Q: The target is the ribosomal silencing factor RsfS from Pseudomonadota: MTDLEHILSSLDDMKGVDITPLDVSTLTSITDHMVIVTGKNTRHTRSMMLALIDLYPSLTCGKPVIEGDDYNEWILVNFGDVIVHIMLAHVRDYYAIEKLWSKDL

The starting antibody Fv, numbered sequentially along each chain, is: VH: QVQLVQSGAEVKKPGSSVKVSCRASGGDFSDAEFSWVRQAPGQGLEWMGGIIPLFGVIHYAQKFQGRVTITADASTSTAYMELSSLRSEDTAVYYCARKELNLFGKGGSPITHFVYWGQGTLVTVSS VL: AIRMTQSPSSVSASVGDRVTITCRASQSISRYLAWYQQKPGKAPKLLIYSASSLQSGVPSRFSGSGSGTDFTLTISSLQPEDFATYYCQQDYSPPVTFGPGTKVDIK

Folding the sequences together gives this model.
Amino acid sequence: MTDLEHILSSLDDMKGVDITPLDVSTLTSITDHMVIVTGKNTRHTRSMMLALIDLYPSLTCGKPVIEGDDYNEWILVNFGDVIVHIMLAHVRDYYAIEKLWSKDL
Amino acid sequence: QVQLVQSGAEVKKPGSSVKVSCRASGGDFSDAEFSWVRQAPGQGLEWMGGIIPLFGVIHYAQKFQGRVTITADASTSTAYMELSSLRSEDTAVYYCARKELNLFGKGGSPITHFVYWGQGTLVTVSS
Amino acid sequence: AIRMTQSPSSVSASVGDRVTITCRASQSISRYLAWYQQKPGKAPKLLIYSASSLQSGVPSRFSGSGSGTDFTLTISSLQPEDFATYYCQQDYSPPVTFGPGTKVDIK
């Protein structure tokens, strides 16, 4: 399994809502994939973050860099080639990051 | 360091259009949200809309829907606001403002506020 | 749209005074509240973000508090350079909205 597949499976096991992988390799050189997932509340967003932190020993990358975990409304888990955005619904709707999949881009 | 430099002041006739530019230097143009905020003489701040260039996401305030067009050109690191069908009530200083989205994990909590502002562009609409 | 209100609309105060400005949102905005200072002829300047976090380079006499619908900006000891208009702003959901402003005059 690829690192991306391990990450997606972990989020699904944690009941992440609307798990959406995006290939951003043509938009930036910083990372290859963004994964957008919605948490039901700040406890759920934090739980998914912790599950991802525990996952990295099974991946080909090192320990992830974590940001936004002081309030848990928008948490970023950066594995290098994959960056996971764990967001409350209203945050996700505001920024609409997944519109990269839209023909309106 | 990020700087936002706006195009110069303009005097316009009612019914015409104005296009204000906002050139960004420093930072990552794609990792930002650019908004347009206007201020009529002696009045408060009014948000008109904003753009996230990386995603192509544009939001317009309802009041300006149909009259305002916000665009961005990543090749020149420039955001634009065009306001059409100008009236005397559109006389104001127009600001561009930028927030760093921190989409790639370098700056702590995601940014939800406008740190950088342009110098403002006075648009005067008079007959 | 989320309506923002501020109180008072203006205040006249002496150097050294404690000044408190309140901001109220028409619905919960969590802590997605920023405070800006604006002097005549200048662009707004960010003071406080995320309700209570002090922006880099802003004097420690400025502080913010609150969550949900009710927020406060405090200037603990007013200085001559603090005469300005102060705005709160939410970006919890679009459209972004500002409060009407509070003018602080120094006597």

All structures and binding effects here are computed predictions rather than laboratory measurements.

Does the mutant combining VH Lys106 to Arg and VL Pro94 to Leu gain or lose affinity?

A: It is predicted to gain affinity. Arg106, in CDR-H3, only grazes the target's Glu67, as lysine does. Leu94, in CDR-L3, takes over proline's contact with the target's Tyr94, which also gains a hydrogen bond from VH Lys99. Leucine may fit that ring better, but neither mutation can be credited separately. Both carry forward into the parent, the best design so far.

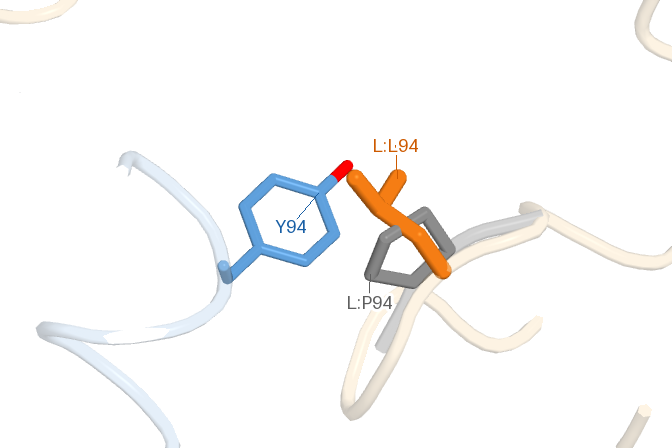
VL Pro94 to Leu beside the target's Tyr94, with the old side chain gray, the new one orange and target residues blue. Here and below, any dashes link polar atoms that lie close in one sampled model; the text follows the consensus of the predictions, so the two can differ.

Q: What does VH Gly105 to Arg do to the interaction?

A: It loosens the predicted interaction. This CDR-H3 glycine lightly brushes the target's Val65, Glu67 and Leu76. The arginine mutant cannot be placed reliably, so its contacts are unknown. The loop may need glycine's small size or flexibility.

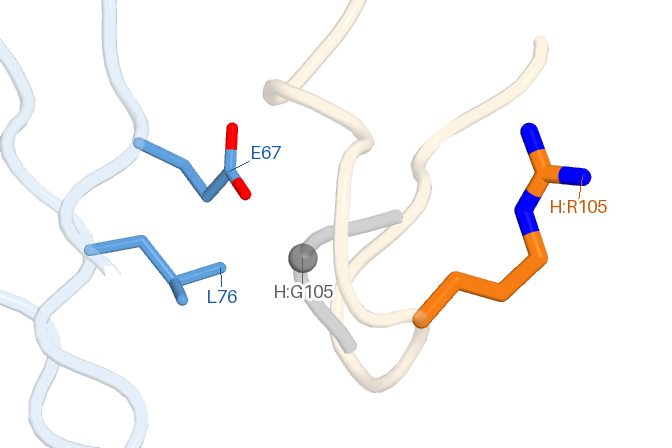
VH Gly105 to Arg, with the target's Glu67 and Leu76.

Q: True or false: with VH Gly105 to Tyr and VL Arg31 to Trp, the antibody binds less well than the parent.

A: True, according to the prediction. Tyr105 only skims the target's Leu76, Asn78 and Ile83. In CDR-L1, Trp31 loses arginine's hydrogen bond to the target's Tyr71, but rests against Asp69, Tyr71 and Glu73 and hydrogen-bonds to the last. VH Pro110 and Ile111 gain contacts, while VH Ile52 loses the target's Tyr95. Replacing the glycine may again be costly, though either mutation could be responsible.

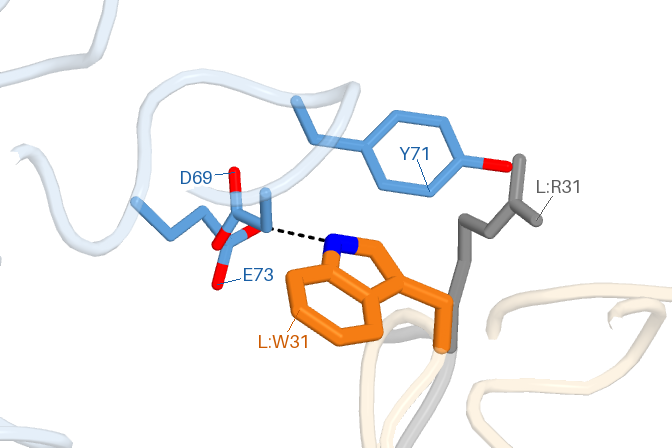
VL Arg31 to Trp, with the target's Asp69, Tyr71 and Glu73.

Q: Is VL Val96 to Ile expected to keep, gain or lose binding?

A: It is likely to keep it. Both branched side chains lie against the target's Tyr94 from CDR-L3, and the extra carbon finds no new partner. The parent retains valine.

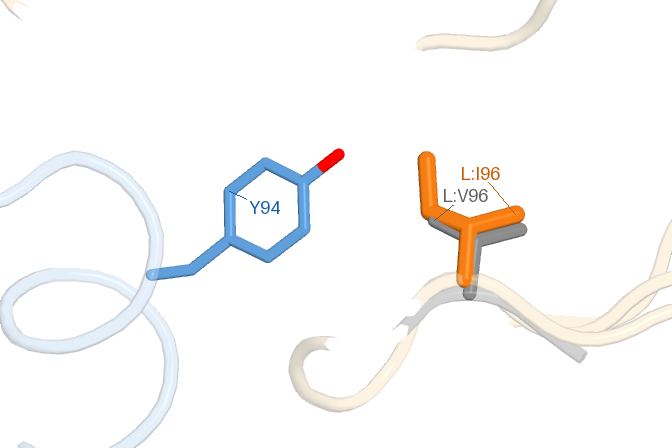
VL Val96 to Ile beside the target's Tyr94.

Q: What's the binding verdict on VH Leu54 to Tyr?

A: Indifferent, with no real change predicted. In CDR-H2, leucine touches the target's Leu27, and tyrosine reaches Thr28 as well. VH Ser109 gains a hydrogen bond to the backbone of the target's Gly68, but VH Ile52 loses the target's Tyr95. These shifts may cancel, and leucine stays.

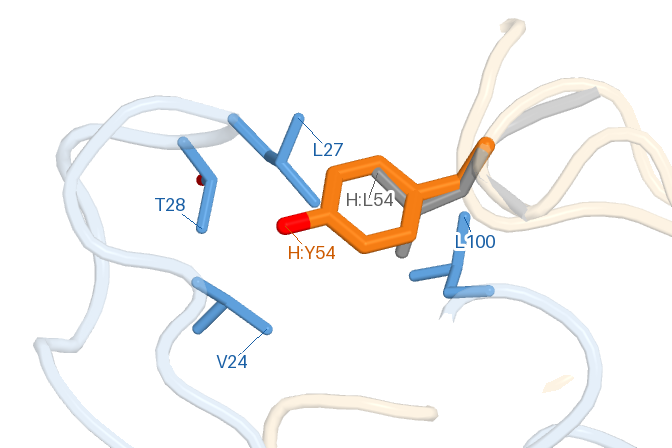
VH Leu54 to Tyr, with the target's Val24, Leu27, Thr28 and Leu100.

Q: Is VH Ser109 to Asn, together with VL Ser93 to Thr, an upgrade?

A: More of a sidegrade, as modelled. In CDR-H3, Ser109 grazes the target's Gly68, while asparagine grazes Asp70 and Tyr71. In CDR-L3, Ser93 brushes the target's Tyr94, while threonine has no lasting contact. VH Gly107 gains a backbone hydrogen bond to the target's Glu67, and VH Leu103 loses its packing against the target's His85. Both mutated positions look peripheral, and neither mutation is kept.

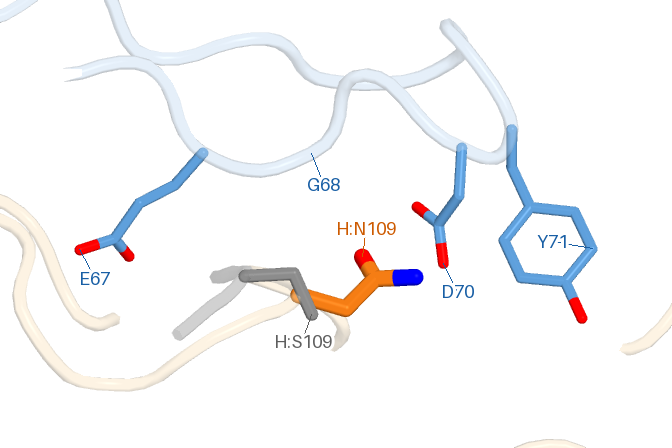
VH Ser109 to Asn, with the target's Glu67, Gly68, Asp70 and Tyr71.

Q: Tell me whether VH Phe55 to Met gains or loses affinity.

A: It loses predicted affinity. This CDR-H2 phenylalanine sits against a hydrophobic patch formed by the target's Met34, Ile97 and Leu100. The methionine mutant's binding geometry is uncertain, but the loss suggests that hydrophobicity alone cannot replace a broad, rigid ring.

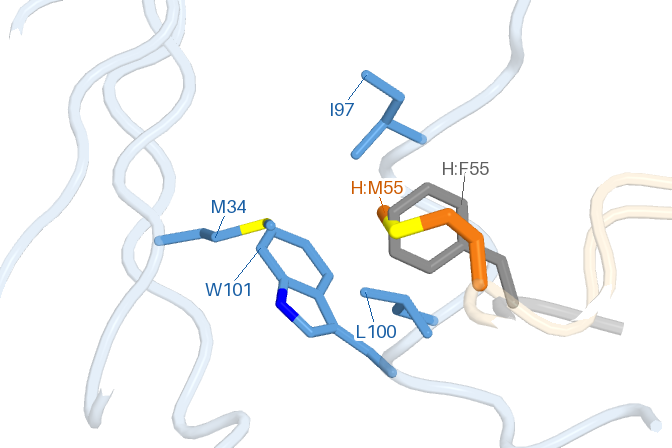
VH Phe55 to Met, with the target's Met34, Ile97, Leu100 and Trp101.

Q: Say what VH Phe55 to Glu does to the interaction.

A: It loosens the computed interaction. Glutamate still reaches the target's Ile97 and Leu100 but misses Met34, and it brings a charge to a nonpolar surface. Other VH residues gain contacts, while Ile52, Leu103 and Phe104 each lose one. Taken with methionine, this suggests that the patch prefers the aromatic ring.

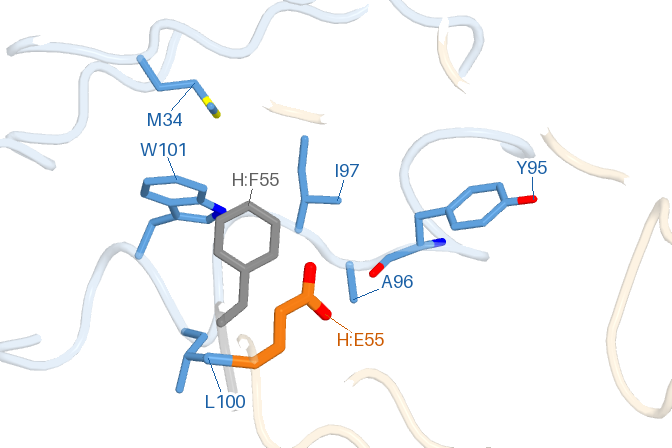
VH Phe55 to Glu, with the target's Met34, Tyr95, Ala96, Ile97, Leu100 and Trp101.

Q: True or false: VH Leu103 to Phe leaves the antibody binding less well than the parent.

A: False; it is predicted to bind better. In CDR-H3, leucine nestles against the target's Trp74 and His85. Phenylalanine trades the His85 packing for Tyr95 and Ile97, keeping Trp74 and the backbone hydrogen bond to His85. The larger ring probably fills this partly aromatic pocket more completely. VH Pro110 also settles against the target's Glu67 and Gly68. Phe103 joins the parent.

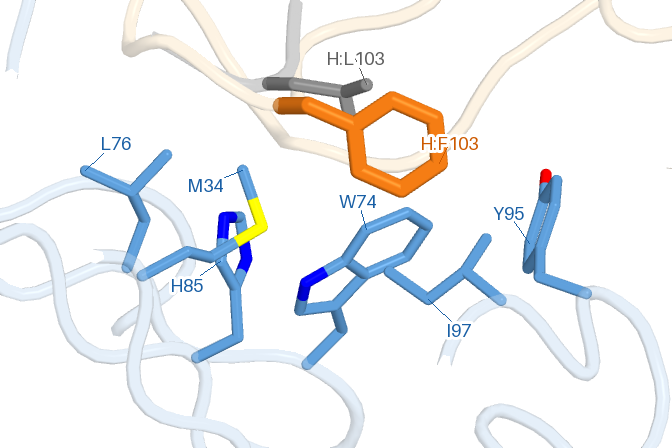
VH Leu103 to Phe, with the target's Met34, Trp74, Leu76, His85, Tyr95 and Ile97.

Q: Should VH Phe104 to Leu keep, gain or lose binding?

A: It is likely to gain, by a wide margin. At this next CDR-H3 position, leucine retains the target's Thr28, Ile30 and Met34 and gives up Thr31, while VH Phe103 newly reaches the target's Met87. The contacts alone hardly explain so large a gain, but a smaller neighbor may let Phe103 seat better. Leu104 carries forward.

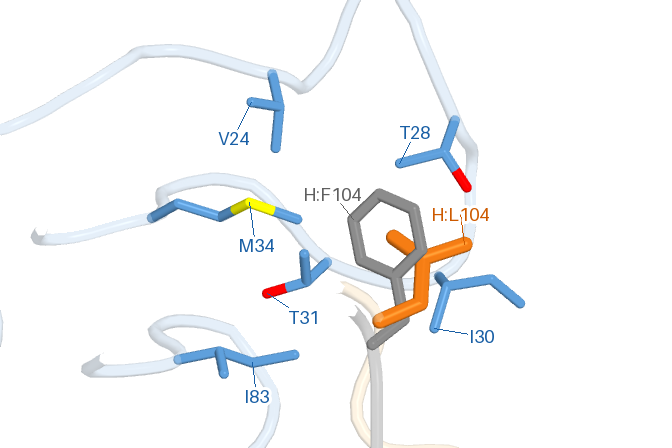
VH Phe104 to Leu, with the target's Val24, Thr28, Ile30, Thr31, Met34 and Ile83.

Q: What's the verdict on VL Tyr92 to Leu?

A: Unfavorable, with weaker binding predicted. Leucine keeps this CDR-L3 position's contact with the target's His90. However, VL Ser30 loses its hydrogen bond to the target's Glu73, and VL Asp91 loses contact with the target's Tyr94. The tyrosine may help position the surrounding loops.

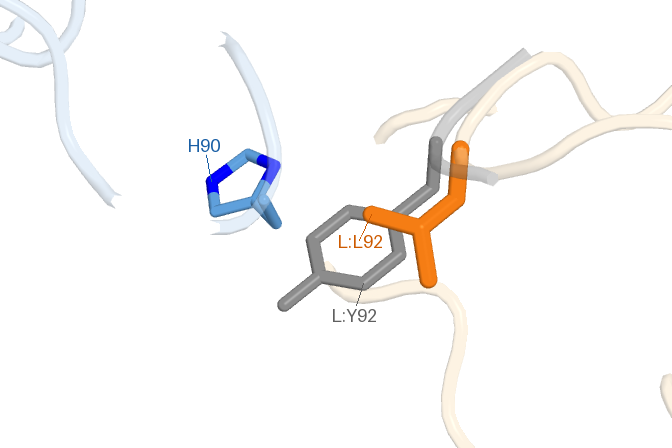
VL Tyr92 to Leu beside the target's His90.

Q: Is VH Gly105 to Asp an upgrade?

A: No, it is a large predicted downgrade. In the current parent, the glycine backbone hydrogen-bonds to the target's Asn78. The aspartate mutant has no dependable modelled placement. Positive, negative and aromatic replacements all appear in poorer mutants, which points to size or backbone shape more than charge.

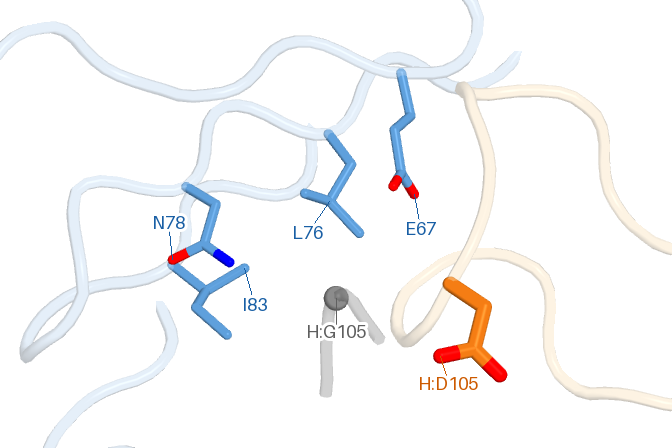
VH Gly105 to Asp, overlaid on the parent's pose, with the target's Glu67, Leu76, Asn78 and Ile83.

Q: Does VL Tyr92 to Arg gain or lose affinity?

A: It is expected to lose affinity. Arginine also lies against the target's His90, and the hydrogen bond from VL Ser30 to the target's Glu73 disappears again. Two very different replacements share this loss, so tyrosine's shape seems to matter beyond simply reaching the histidine.

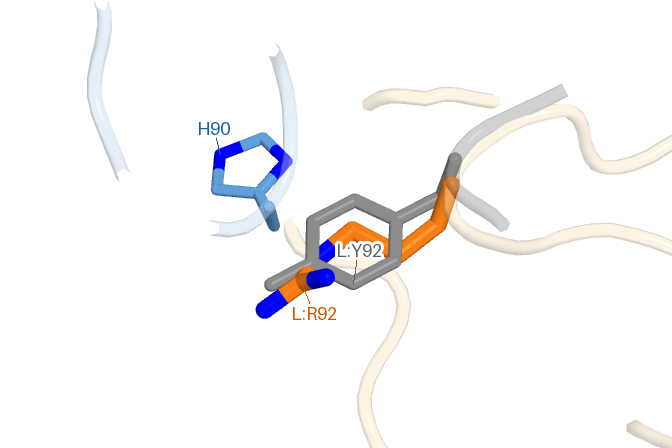
VL Tyr92 to Arg beside the target's His90.

Q: What does VL Tyr32 to Asp do to the interaction?

A: It sharply loosens the predicted interaction. This CDR-L1 tyrosine hydrogen-bonds to the target's Glu73 and leans against both Glu73 and His90. Aspartate forms a hydrogen bond to His90, but loses the ring's packing and puts a negative charge close to Glu73. Repulsion probably compounds the lost contacts.

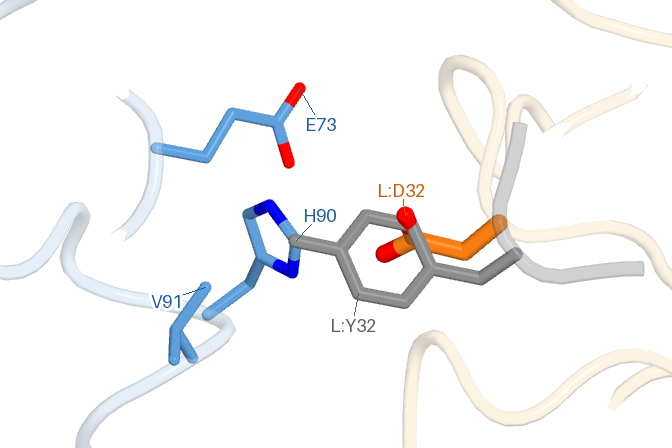
VL Tyr32 to Asp, with the target's Glu73, His90 and Val91.

Q: True or false: with VH Leu104 to Phe and VH Gly108 to Thr, the antibody binds less well than the parent.

A: True, far less well in the prediction. Phe104 adds the target's Thr31 and Ile83 to leucine's contacts, and VH Phe55 gains the target's Leu100, but VH Phe103 loses the target's Met87. Thr108, like glycine, only skims the target's Glu67. The earlier single mutant at 104 makes phenylalanine the likely cause, although threonine may contribute. The parent is unchanged.

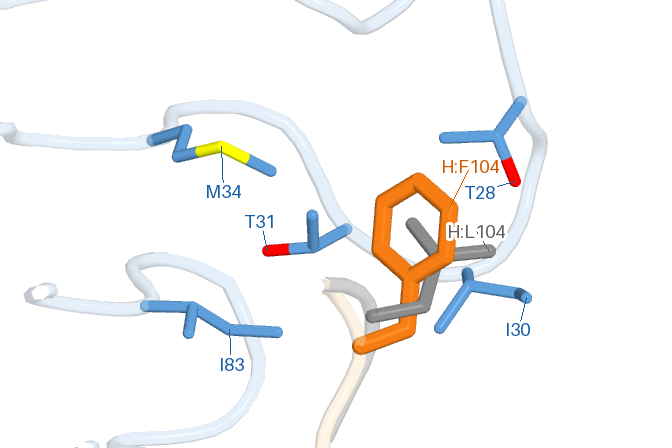
VH Leu104 to Phe, with the target's Thr28, Ile30, Thr31, Met34 and Ile83.

Q: Which design is best overall?

A: It carries VH Leu103 to Phe, Phe104 to Leu and Lys106 to Arg, plus VL Pro94 to Leu. Its interface is confidently modelled, and its predicted binding is far better than the starting antibody's.

Its sequence is: VH: QVQLVQSGAEVKKPGSSVKVSCRASGGDFSDAEFSWVRQAPGQGLEWMGGIIPLFGVIHYAQKFQGRVTITADASTSTAYMELSSLRSEDTAVYYCARKELNFLGRGGSPITHFVYWGQGTLVTVSS VL: AIRMTQSPSSVSASVGDRVTITCRASQSISRYLAWYQQKPGKAPKLLIYSASSLQSGVPSRFSGSGSGTDFTLTISSLQPEDFATYYCQQDYSLPVTFGPGTKVDIK

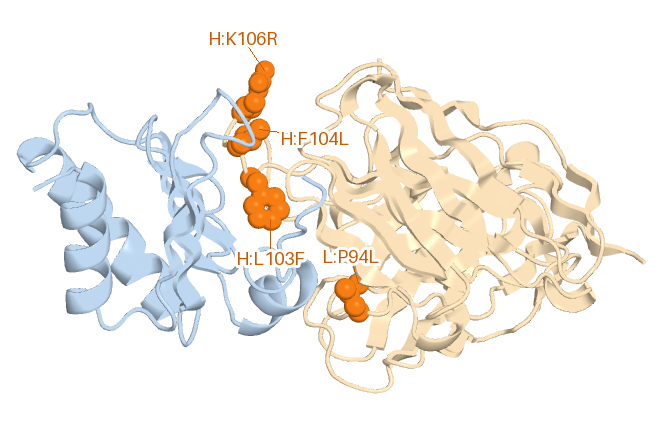
The whole final complex, with the target pale blue, the antibody pale orange and side chains that differ from the start as orange spheres.

Q: What does this target want from a binder?

A: The predictions favor hydrophobic side chains of well-matched size in CDR-H3. Phenylalanine at VH 103 fills the pocket lined by the target's Met34, Trp74, His85, Met87, Tyr95 and Ile97, and leucine at VH 104 covers the target's Thr28, Ile30 and Met34. Glycine is favored at VH 105, whose backbone bonds to the target's Asn78, while VH Asn102 and Gly107 hydrogen-bond to the target's Glu67.

Around that core, they favor aromatic rings: VH Phe55 on the target's Met34 and Ile97, VL Tyr32 against its Glu73 and His90, and VL Tyr92 on its His90. VL Leu94 and VH Arg106 are supported only as a pair. VH 54 and 109 and VL 93 and 96 tolerate the replacements tried, without benefit.

The changes to avoid are adding a side chain at VH 105, placing a ring at VH 104 beside Phe103, removing those three surrounding rings, and putting a negative charge next to the target's Glu73.